# Side-chain replacements in a nanobody designed against a Paenibacillus phosphopantetheine-binding protein

A surface that mixes hydrocarbon with charge poses a chemical problem: a binder must cover the nonpolar groups without stripping water from polar groups that it cannot satisfy. The site on this Paenibacillus phosphopantetheine-binding protein was such a surface, with aliphatic helical residues beside an acidic loop and a short strand.

Target sequence: MNRDQCKQQLLEVMRTKLNLHHIERLEEKMHLQEELRIDSVTLIQLLVYIELEMGYEVPDEDIEPSTFKTVEGLIDFIATLERNDLHQVSVQSNTEDKQ

Starting nanobody: QVQLVESGGGSVQAGGSLRLSCAASGNTFSILEVGWFRQAPGKEREGVAALIPIVDTTYYADSVKGRFTVSLDNAKNTVYLQMNSLKPEDTALYYCAAKLKNRVNLRFIPEGFAYWGQGTQVTVSA

A model of the two together, with the target as the first chain:
């Protein structure tokens, strides 16, 4: 897993899906709650988007949002995840535009 | 604790429509996702459609895309499954199920869902 690519994907989700427009860049040492102002509800939304938008398979186990304190901790978590089959999590329309 | 009650099942001819309801009660604020599953005789329970309110997202099994629509009435804590253009292969016992906010995995499999209704039968005749 490429950590810089993962940061870019996270930043895109935070800005475009979570409307966190105050966040312009991510550094691994940044604190999710205190610096990025990501509360527990927003963190649950972000975890859902890791699967829906970033294509990772989140394990079927209890995940306490408060365990993620920094961007580094979140990327470390994502690094443990398997990739989804690309076509399993999309809610986008199916089109026959591939030739 | 969450309780789920399905209704709206019945018999219909192919091409017809039915609307299933899943009324939720109890700690409904703890629900992350509501999913519809179905089980035909001799088959495994399979995911049909799901709704995740906090990210305003719905998704569907390939076999029902374009025919089924899931929606939510927040005022009634009720999720609906509108089933159009029904086919005999849609015949099954339909269940609604809820996944809680501590389980953010979105795999569309029964094991991830903590609460289940008792099911409502849908029968589609040729």
């Amino acid at each position: 897993m490429n950590r810089d690519q993962c940061k870019q994907q996270l930043l895109e989700v935070m800005r475009t899906k979570l409307n966190l427009h105050h966040i312009e860049r991510l550094e691994e040492k940044m604190h999710l709650q205190e610096e990025l102002r990501i509360d527990s509800v927003t963190l649950i939304q972000l975890l859902v988007y890791i699967e829906l938008e970033m294509g990772y398979e989140v394990p079927d186990e209890d995940i306490e949002p408060s365990t993620f304190k920094t961007v580094e901790g979140l990327i470390d978590f994502i690094a443990t995840l398997e990739r989804n089959d690309l076509h399993q999590v999309s809610v986008q329309s199916n089109t026959e535009d591939k030739q | 604790q969450v309780q789920l009650v399905e209704s709206g099942g019945g018999s219909v001819q192919a091409g017809g429509s039915l609307r299933l309801s899943c009324a939720a009660s109890g700690n409904t604020f703890s629900i992350l996702e509501v999913g519809w599953f179905r089980q035909a005789p001799g088959k495994e329970r399979e995911g049909v459609a799901a709704l995740i309110p906090i990210v305003d997202t719905t998704y569907y099994a390939d076999s029902v895309k374009g025919r089924f629509t899931v929606s939510l009435d927040n005022a009634k804590n009720t999720v609906y499954l509108q089933m159009n253009s029904l086919k005999p292969e849609d015949t099954a016992l339909y269940y609604c199920a809820a996944k809680l906010k501590n389980r953010v995995n979105l795999r569309f499999i029964p094991e991830g869902f903590a609460y289940w209704g008792q099911g409502t039968q849908v029968t589609v005749s040729a």

Every structure and binding effect described here was predicted by computation, not measured. Each mutant was built on and compared with the incumbent, the best design up to that point. Numbering is sequential along each chain and follows no antibody scheme; residues are the nanobody's unless assigned to the target.

## 1. N102→W, N105→S and L106→M

In CDR3, N102 hydrogen-bonded to target D62 and I63, N105 lay against target V58 and D60, and L106 contacted target V48, E51 and L52. Replacing all three was computed to be strongly unfavorable. No reliable binding geometry emerged, and the penalty could not be assigned to one replacement.

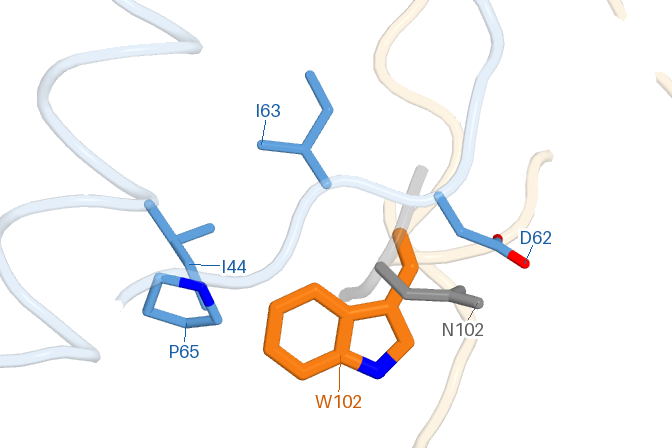
N102→W near target I44, D62, I63 and P65, with the old side chain gray, the new one orange and target residues blue. In every panel, a dashed line is a polar contact in that particular model; some don't hold up in repeat predictions, and the text doesn't count them.

## 2. L106→N

L106, which rested on target V48, E51 and L52, became asparagine. The mutant was computed to be unfavorable. N106 kept the backbone hydrogen bond to target E51 and the contacts with target E51 and L52, but lost target V48. A smaller, polar side chain probably covered this helical patch poorly, and a new backbone hydrogen bond from V55 to target Y49 did not compensate.

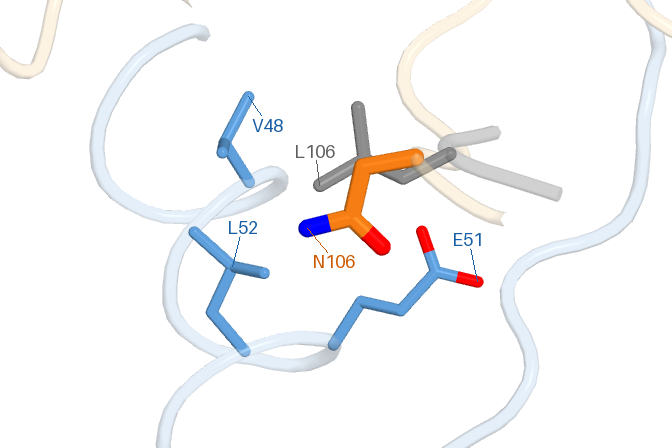
L106→N beside target V48, E51 and L52.

## 3. I52→T

Threonine replaced I52, a CDR2 residue without persistent target contact. This was computed to be unfavorable. T52 made no steady contact either, while L32 lost its packing against target V48 and L106 its packing against target E51. Isoleucine may therefore have supported the binding loops indirectly.

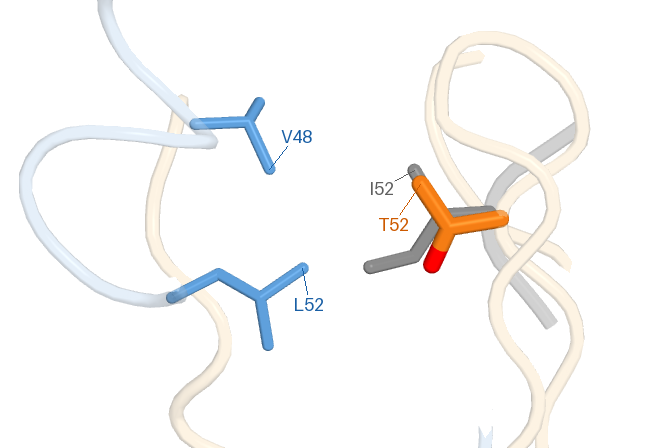
I52→T with target V48 and L52.

## 4. F113→Q

F113 in CDR3 had no lasting contact with the target. Its replacement by glutamine was computed to be strongly unfavorable, and the nanobody could no longer be placed with confidence. Target contacts did not explain this; the aromatic ring may have held CDR3 in shape.

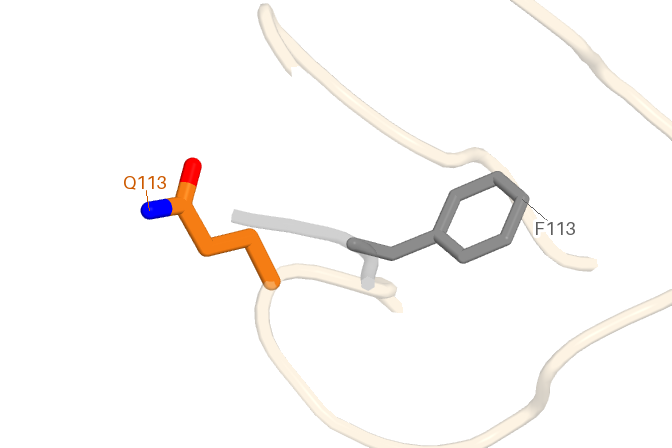
F113→Q, with no target residue near enough to be drawn.

## 5. T58→E, Y59→D and L106→D

Acidic residues replaced T58 and Y59 of CDR2, which only grazed target V91, and L106, which lay on the target helix. The combination was computed to be strongly unfavorable and gave no dependable pose. Added negative charge plausibly clashed with an acidic target, especially near target E51, although the three effects were not separated.

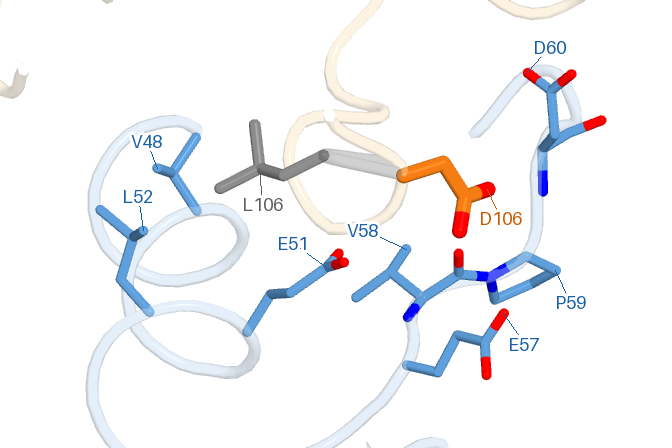
L106→D laid onto the earlier design's pose, with target V48, E51, L52 and E57 to D60.

## 6. I52→V, V55→L and T58→A

Of these CDR2 residues, only V55 was well engaged, nestling against target Q45, V48 and Y49. The triple replacement was computed to be highly unfavorable, leaving the binding mode uncertain. The loop was apparently sensitive even to modest chemical changes, though this mutant did not show where.

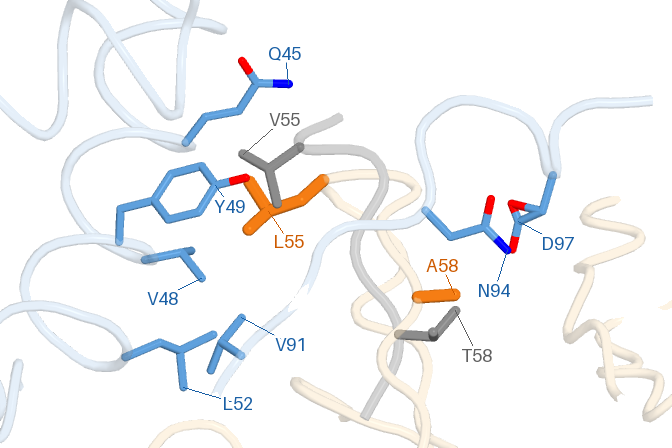
V55→L and T58→A with target Q45, V48, Y49, L52, V91, N94 and D97.

## 7. V55→K

Lysine was introduced where V55 met target Q45, V48 and Y49. The effect was computed to be strongly unfavorable, and no convincing complex was obtained. A long, charged side chain probably fitted badly in a space occupied by compact, nonpolar valine.

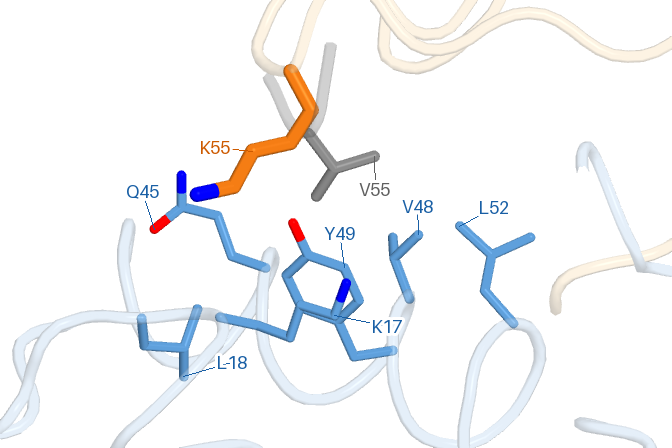
V55→K laid onto the earlier design's pose, with target K17, L18, Q45, V48, Y49 and L52.

## 8. I54→L, V55→T and Y59→T

I54 contacted target I44 and Q45, V55 sat beside it on the helix, and Y59 brushed target V91. Together the replacements were computed to be strongly unfavorable, with no well-defined pose. Altered branching at 54 or a hydroxyl at 55 could have disturbed packing, but neither was tested alone.

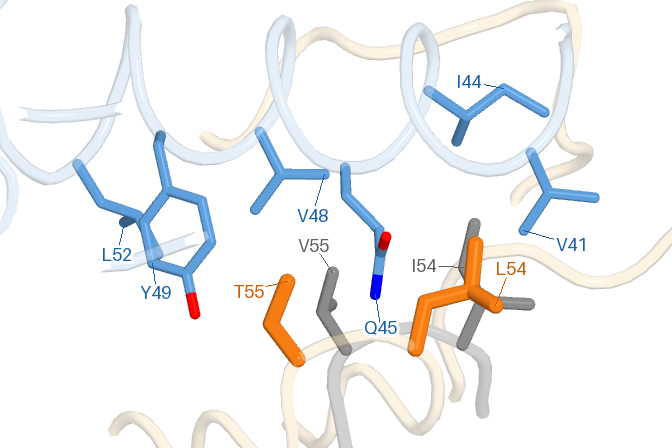
V55→T and I54→L with target V41, I44, Q45, V48, Y49 and L52.

## 9. E33→M

E33 in CDR1, which made no steady target contact, became methionine. This was computed to be strongly favorable, and the mutant became the incumbent. M33 had no persistent contact either. Elsewhere, V104 gained packing against target V58, N105 exchanged its packing on that residue for a hydrogen bond to target E57, and L32 lost target V48. Direct contact did not explain the gain. Removing a carboxylate may have eased repulsion from the acidic target, or methionine may have supported the loops better.

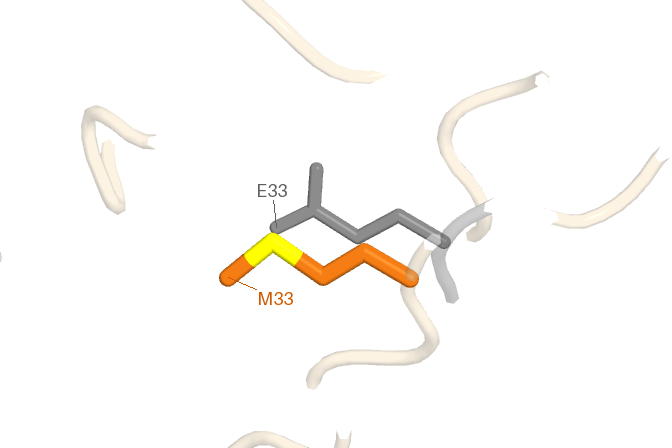
E33→M, with no target residue within drawing range.

## 10. N102→G, I109→T and A114→H

With M33 carried forward, three CDR3 residues were replaced. N102 hydrogen-bonded to target D62 and I63, whereas I109 and A114 had no regular target partner. The mutant was computed to be strongly unfavorable. G102 kept only the backbone bond to target I63, and R103 lost its hydrogen bond to the backbone of target D60, although D56 gained contact with target N94. The hold on the acidic loop had probably loosened.

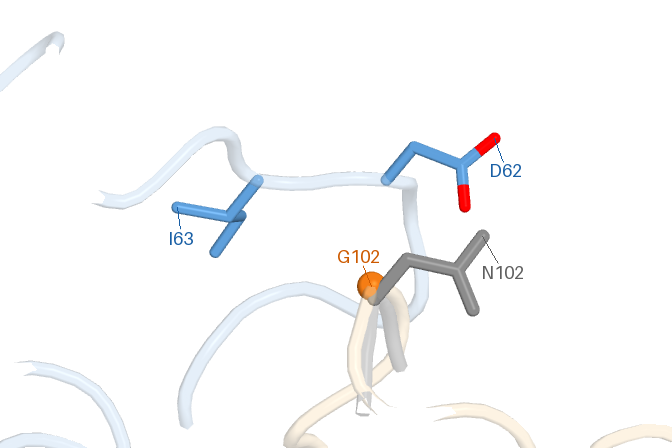
N102→G beside target D62 and I63.

## 11. N102→G

Glycine was next introduced alone, removing the amide that bonded to target D62. The replacement was computed to be unfavorable. The backbone bond to target I63 survived, so the cost likely came from the missing side-chain contact or greater flexibility. The larger penalty in mutant 10 suggested that I109→T, A114→H or both had done further harm.

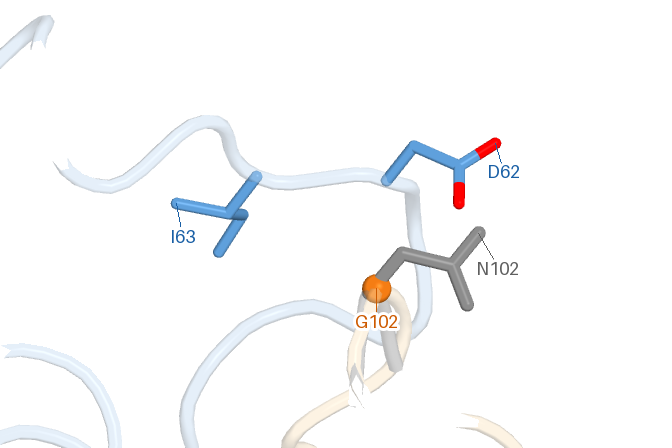
N102→G as a single replacement, with target D62 and I63.

## 12. N105→Y

N105 hydrogen-bonded to target E57 and the backbone of target V58, and leaned on target D60. Tyrosine here was computed to be strongly unfavorable. It lay against target E57, P59 and D60 but made neither hydrogen bond, suggesting that aromatic packing could not substitute for a small, well-placed amide.

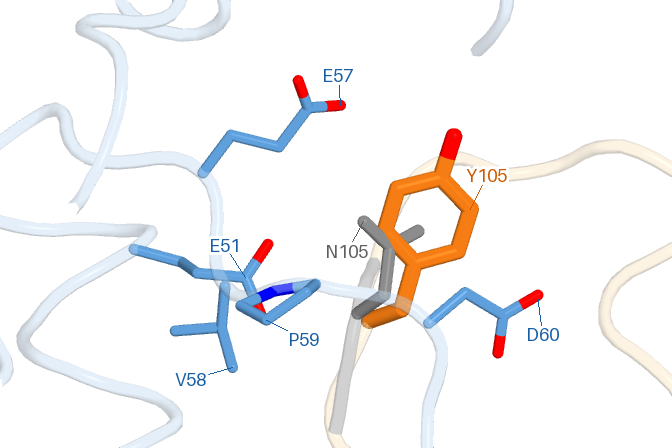
N105→Y with target E51, E57, V58, P59 and D60.

## 13. Y59→A

In the incumbent, Y59 covered target V89 and V91 on the strand. Truncation to alanine was computed to be unfavorable. A59 reached only target V89, and the nanobody shifted. Among other changes, N105 hydrogen-bonded to target D60 instead of target E57, V104 lost target V58, and L106 gained target V89. Spanning both valines probably helped to fix the orientation.

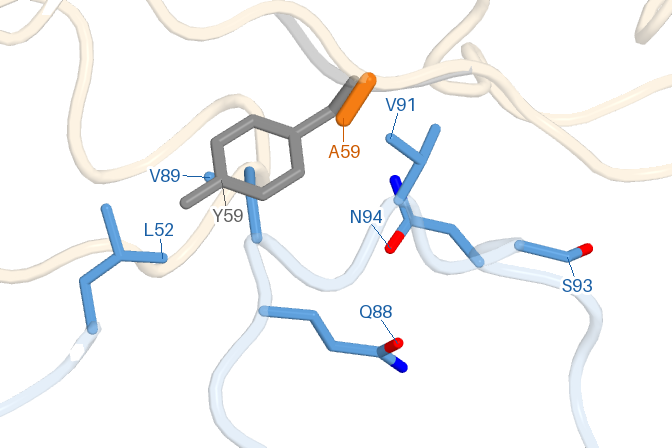
Y59→A with target L52, Q88, V89, V91, S93 and N94.

## 14. Y59→L, K101→R and N102→P

Y59 lay across target V89 and V91, K101 touched target I44, and N102 bonded to target D62 and I63. This set was computed to be favorable, and all three replacements entered the incumbent. L59 and R101 retained their predecessors' contacts. P102 packed against target D62 and E64 and kept the backbone bond to target I63, which proline can accept through its carbonyl. D56 also gained packing and hydrogen bonds with target N94. Proline may have stiffened CDR3 while leucine preserved coverage of the strand, but no replacement could be credited individually.

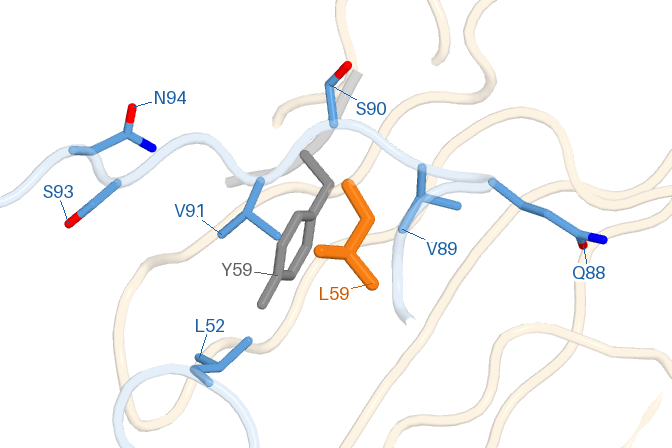
Y59→L with target L52, Q88 to V91, S93 and N94.

## 15. P102→G, V104→I and E111→D

In CDR3, P102 contacted target D62, I63 and E64, V104 sat against target L47 and V58, and E111 skimmed target D60. The mutant was computed to be unfavorable. G102 retained just the backbone bond, I104 traded target V58 for target V48, and D111 put a negative charge close to target D60. Lost packing and charge repulsion could both have contributed.

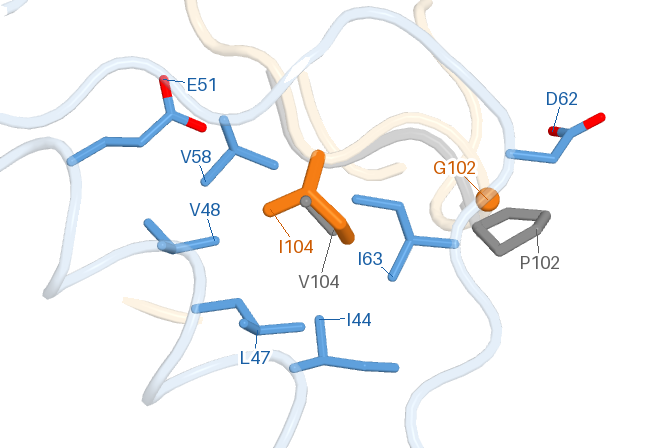
V104→I and P102→G with target I44, L47, V48, E51, V58, D62 and I63.

## 16. N105→L

Leucine replaced N105, the hydrogen-bonding partner of target E57 and V58. The change was computed to be strongly unfavorable, and no trustworthy pose remained. Leucine resembles asparagine in size but has a nonpolar side chain, so this result, like that for tyrosine, pointed to a need for the amide's hydrogen bonds.

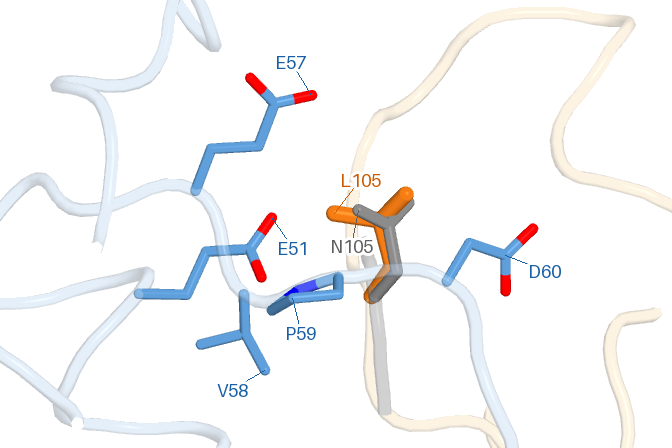
N105→L with target E51, E57, V58, P59 and D60.

## 17. T58→L, F108→N and E111→N

T58 bonded to the backbone of target Q92 through both its backbone and its hydroxyl, F108 in CDR3 rested on target V89, and E111 lay at the edge of target D60. Their joint replacement was computed to be highly unfavorable and left the complex poorly defined. Loss of the hydroxyl or the ring may have released the target strand, though neither was isolated.

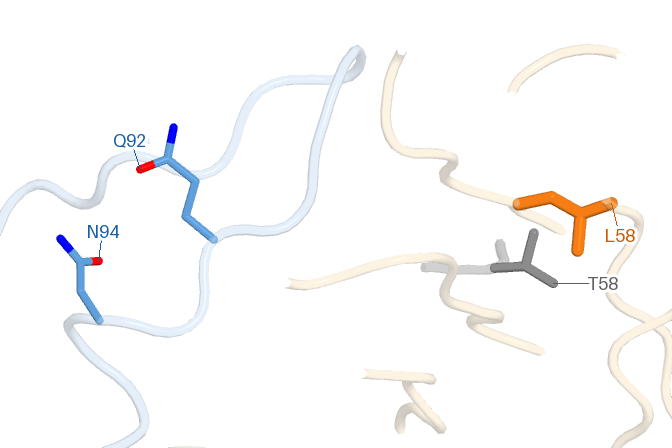
T58→L beside target Q92 and N94.

## 18. I52→F, V55→L and P102→Y

I52 lightly touched target V48, V55 met target Q45, V48 and Y49, and P102 lay on the target's acidic loop. Enlarging all three was computed to be strongly unfavorable. No reliable placement was found; crowding was a plausible cause, but it could not be localized.

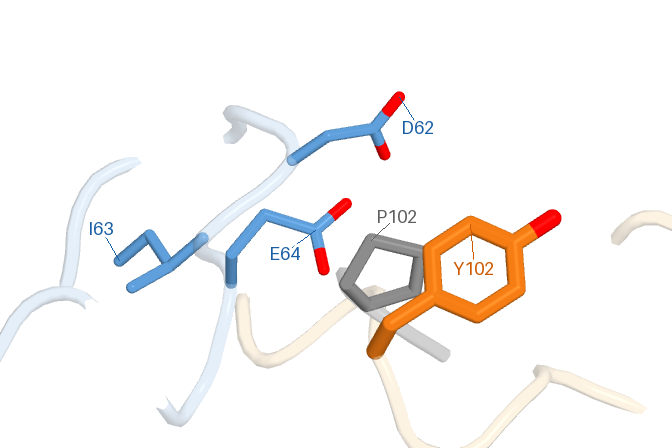
P102→Y with target D62, I63 and E64.

## 19. V55→L

V55, packed against target Q45, V48 and Y49, was changed to leucine alone. This was computed to be strongly unfavorable. L55 kept the same partners, but T57 lost target L52, V104 lost target V58, and R103 lost its bond to the backbone of target D60, while N105 gained contacts with target V58 and D60. The longer side chain probably displaced the rest of the interface, and may also have contributed in mutants 6 and 18.

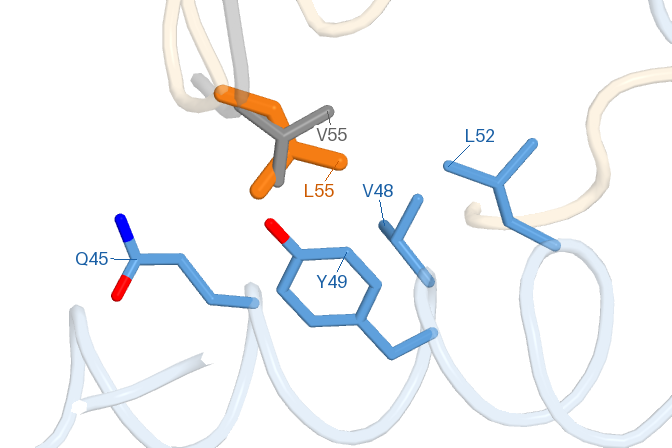
V55→L with target Q45, V48, Y49 and L52.

## Final design and site preferences

The best design was mutant 14, carrying E33→M, Y59→L, K101→R and N102→P. It was computed to be strongly favorable relative to the start, and its interface was predicted with confidence.

Final sequence: QVQLVESGGGSVQAGGSLRLSCAASGNTFSILMVGWFRQAPGKEREGVAALIPIVDTTLYADSVKGRFTVSLDNAKNTVYLQMNSLKPEDTALYYCAAKLRPRVNLRFIPEGFAYWGQGTQVTVSA

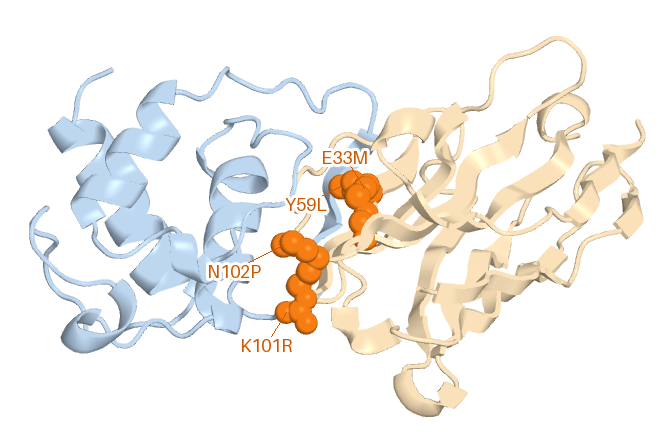
The final complex, with the target pale blue, the nanobody pale orange and side chains that differ from the start as orange spheres.

On the target helix, the predictions favored closely fitted aliphatic side chains: I54 against target I44 and Q45, V55 against target Q45, V48 and Y49, V104 against target L47, and L106 across target V48, E51 and L52. Along the acidic loop, they favored the amide of N105 and retained salt bridges from R103 to target D60 and D62 and from R107 to target E57. Proline or asparagine at 102 fared better than glycine.

At the target strand, the modelled backbones of D56, T58 and framework Y60 paired with target N94, Q92 and S90, respectively. The predictions favored a side chain at 59 large enough to span target V89 and V91, such as leucine or tyrosine. Away from steady contact, they preferred nonpolar M33, I52 and F113 to the polar alternatives examined. They argued against added length or charge at 55, loss of the amide at 105, a small polar residue at 106, and truncation at 59 or 102.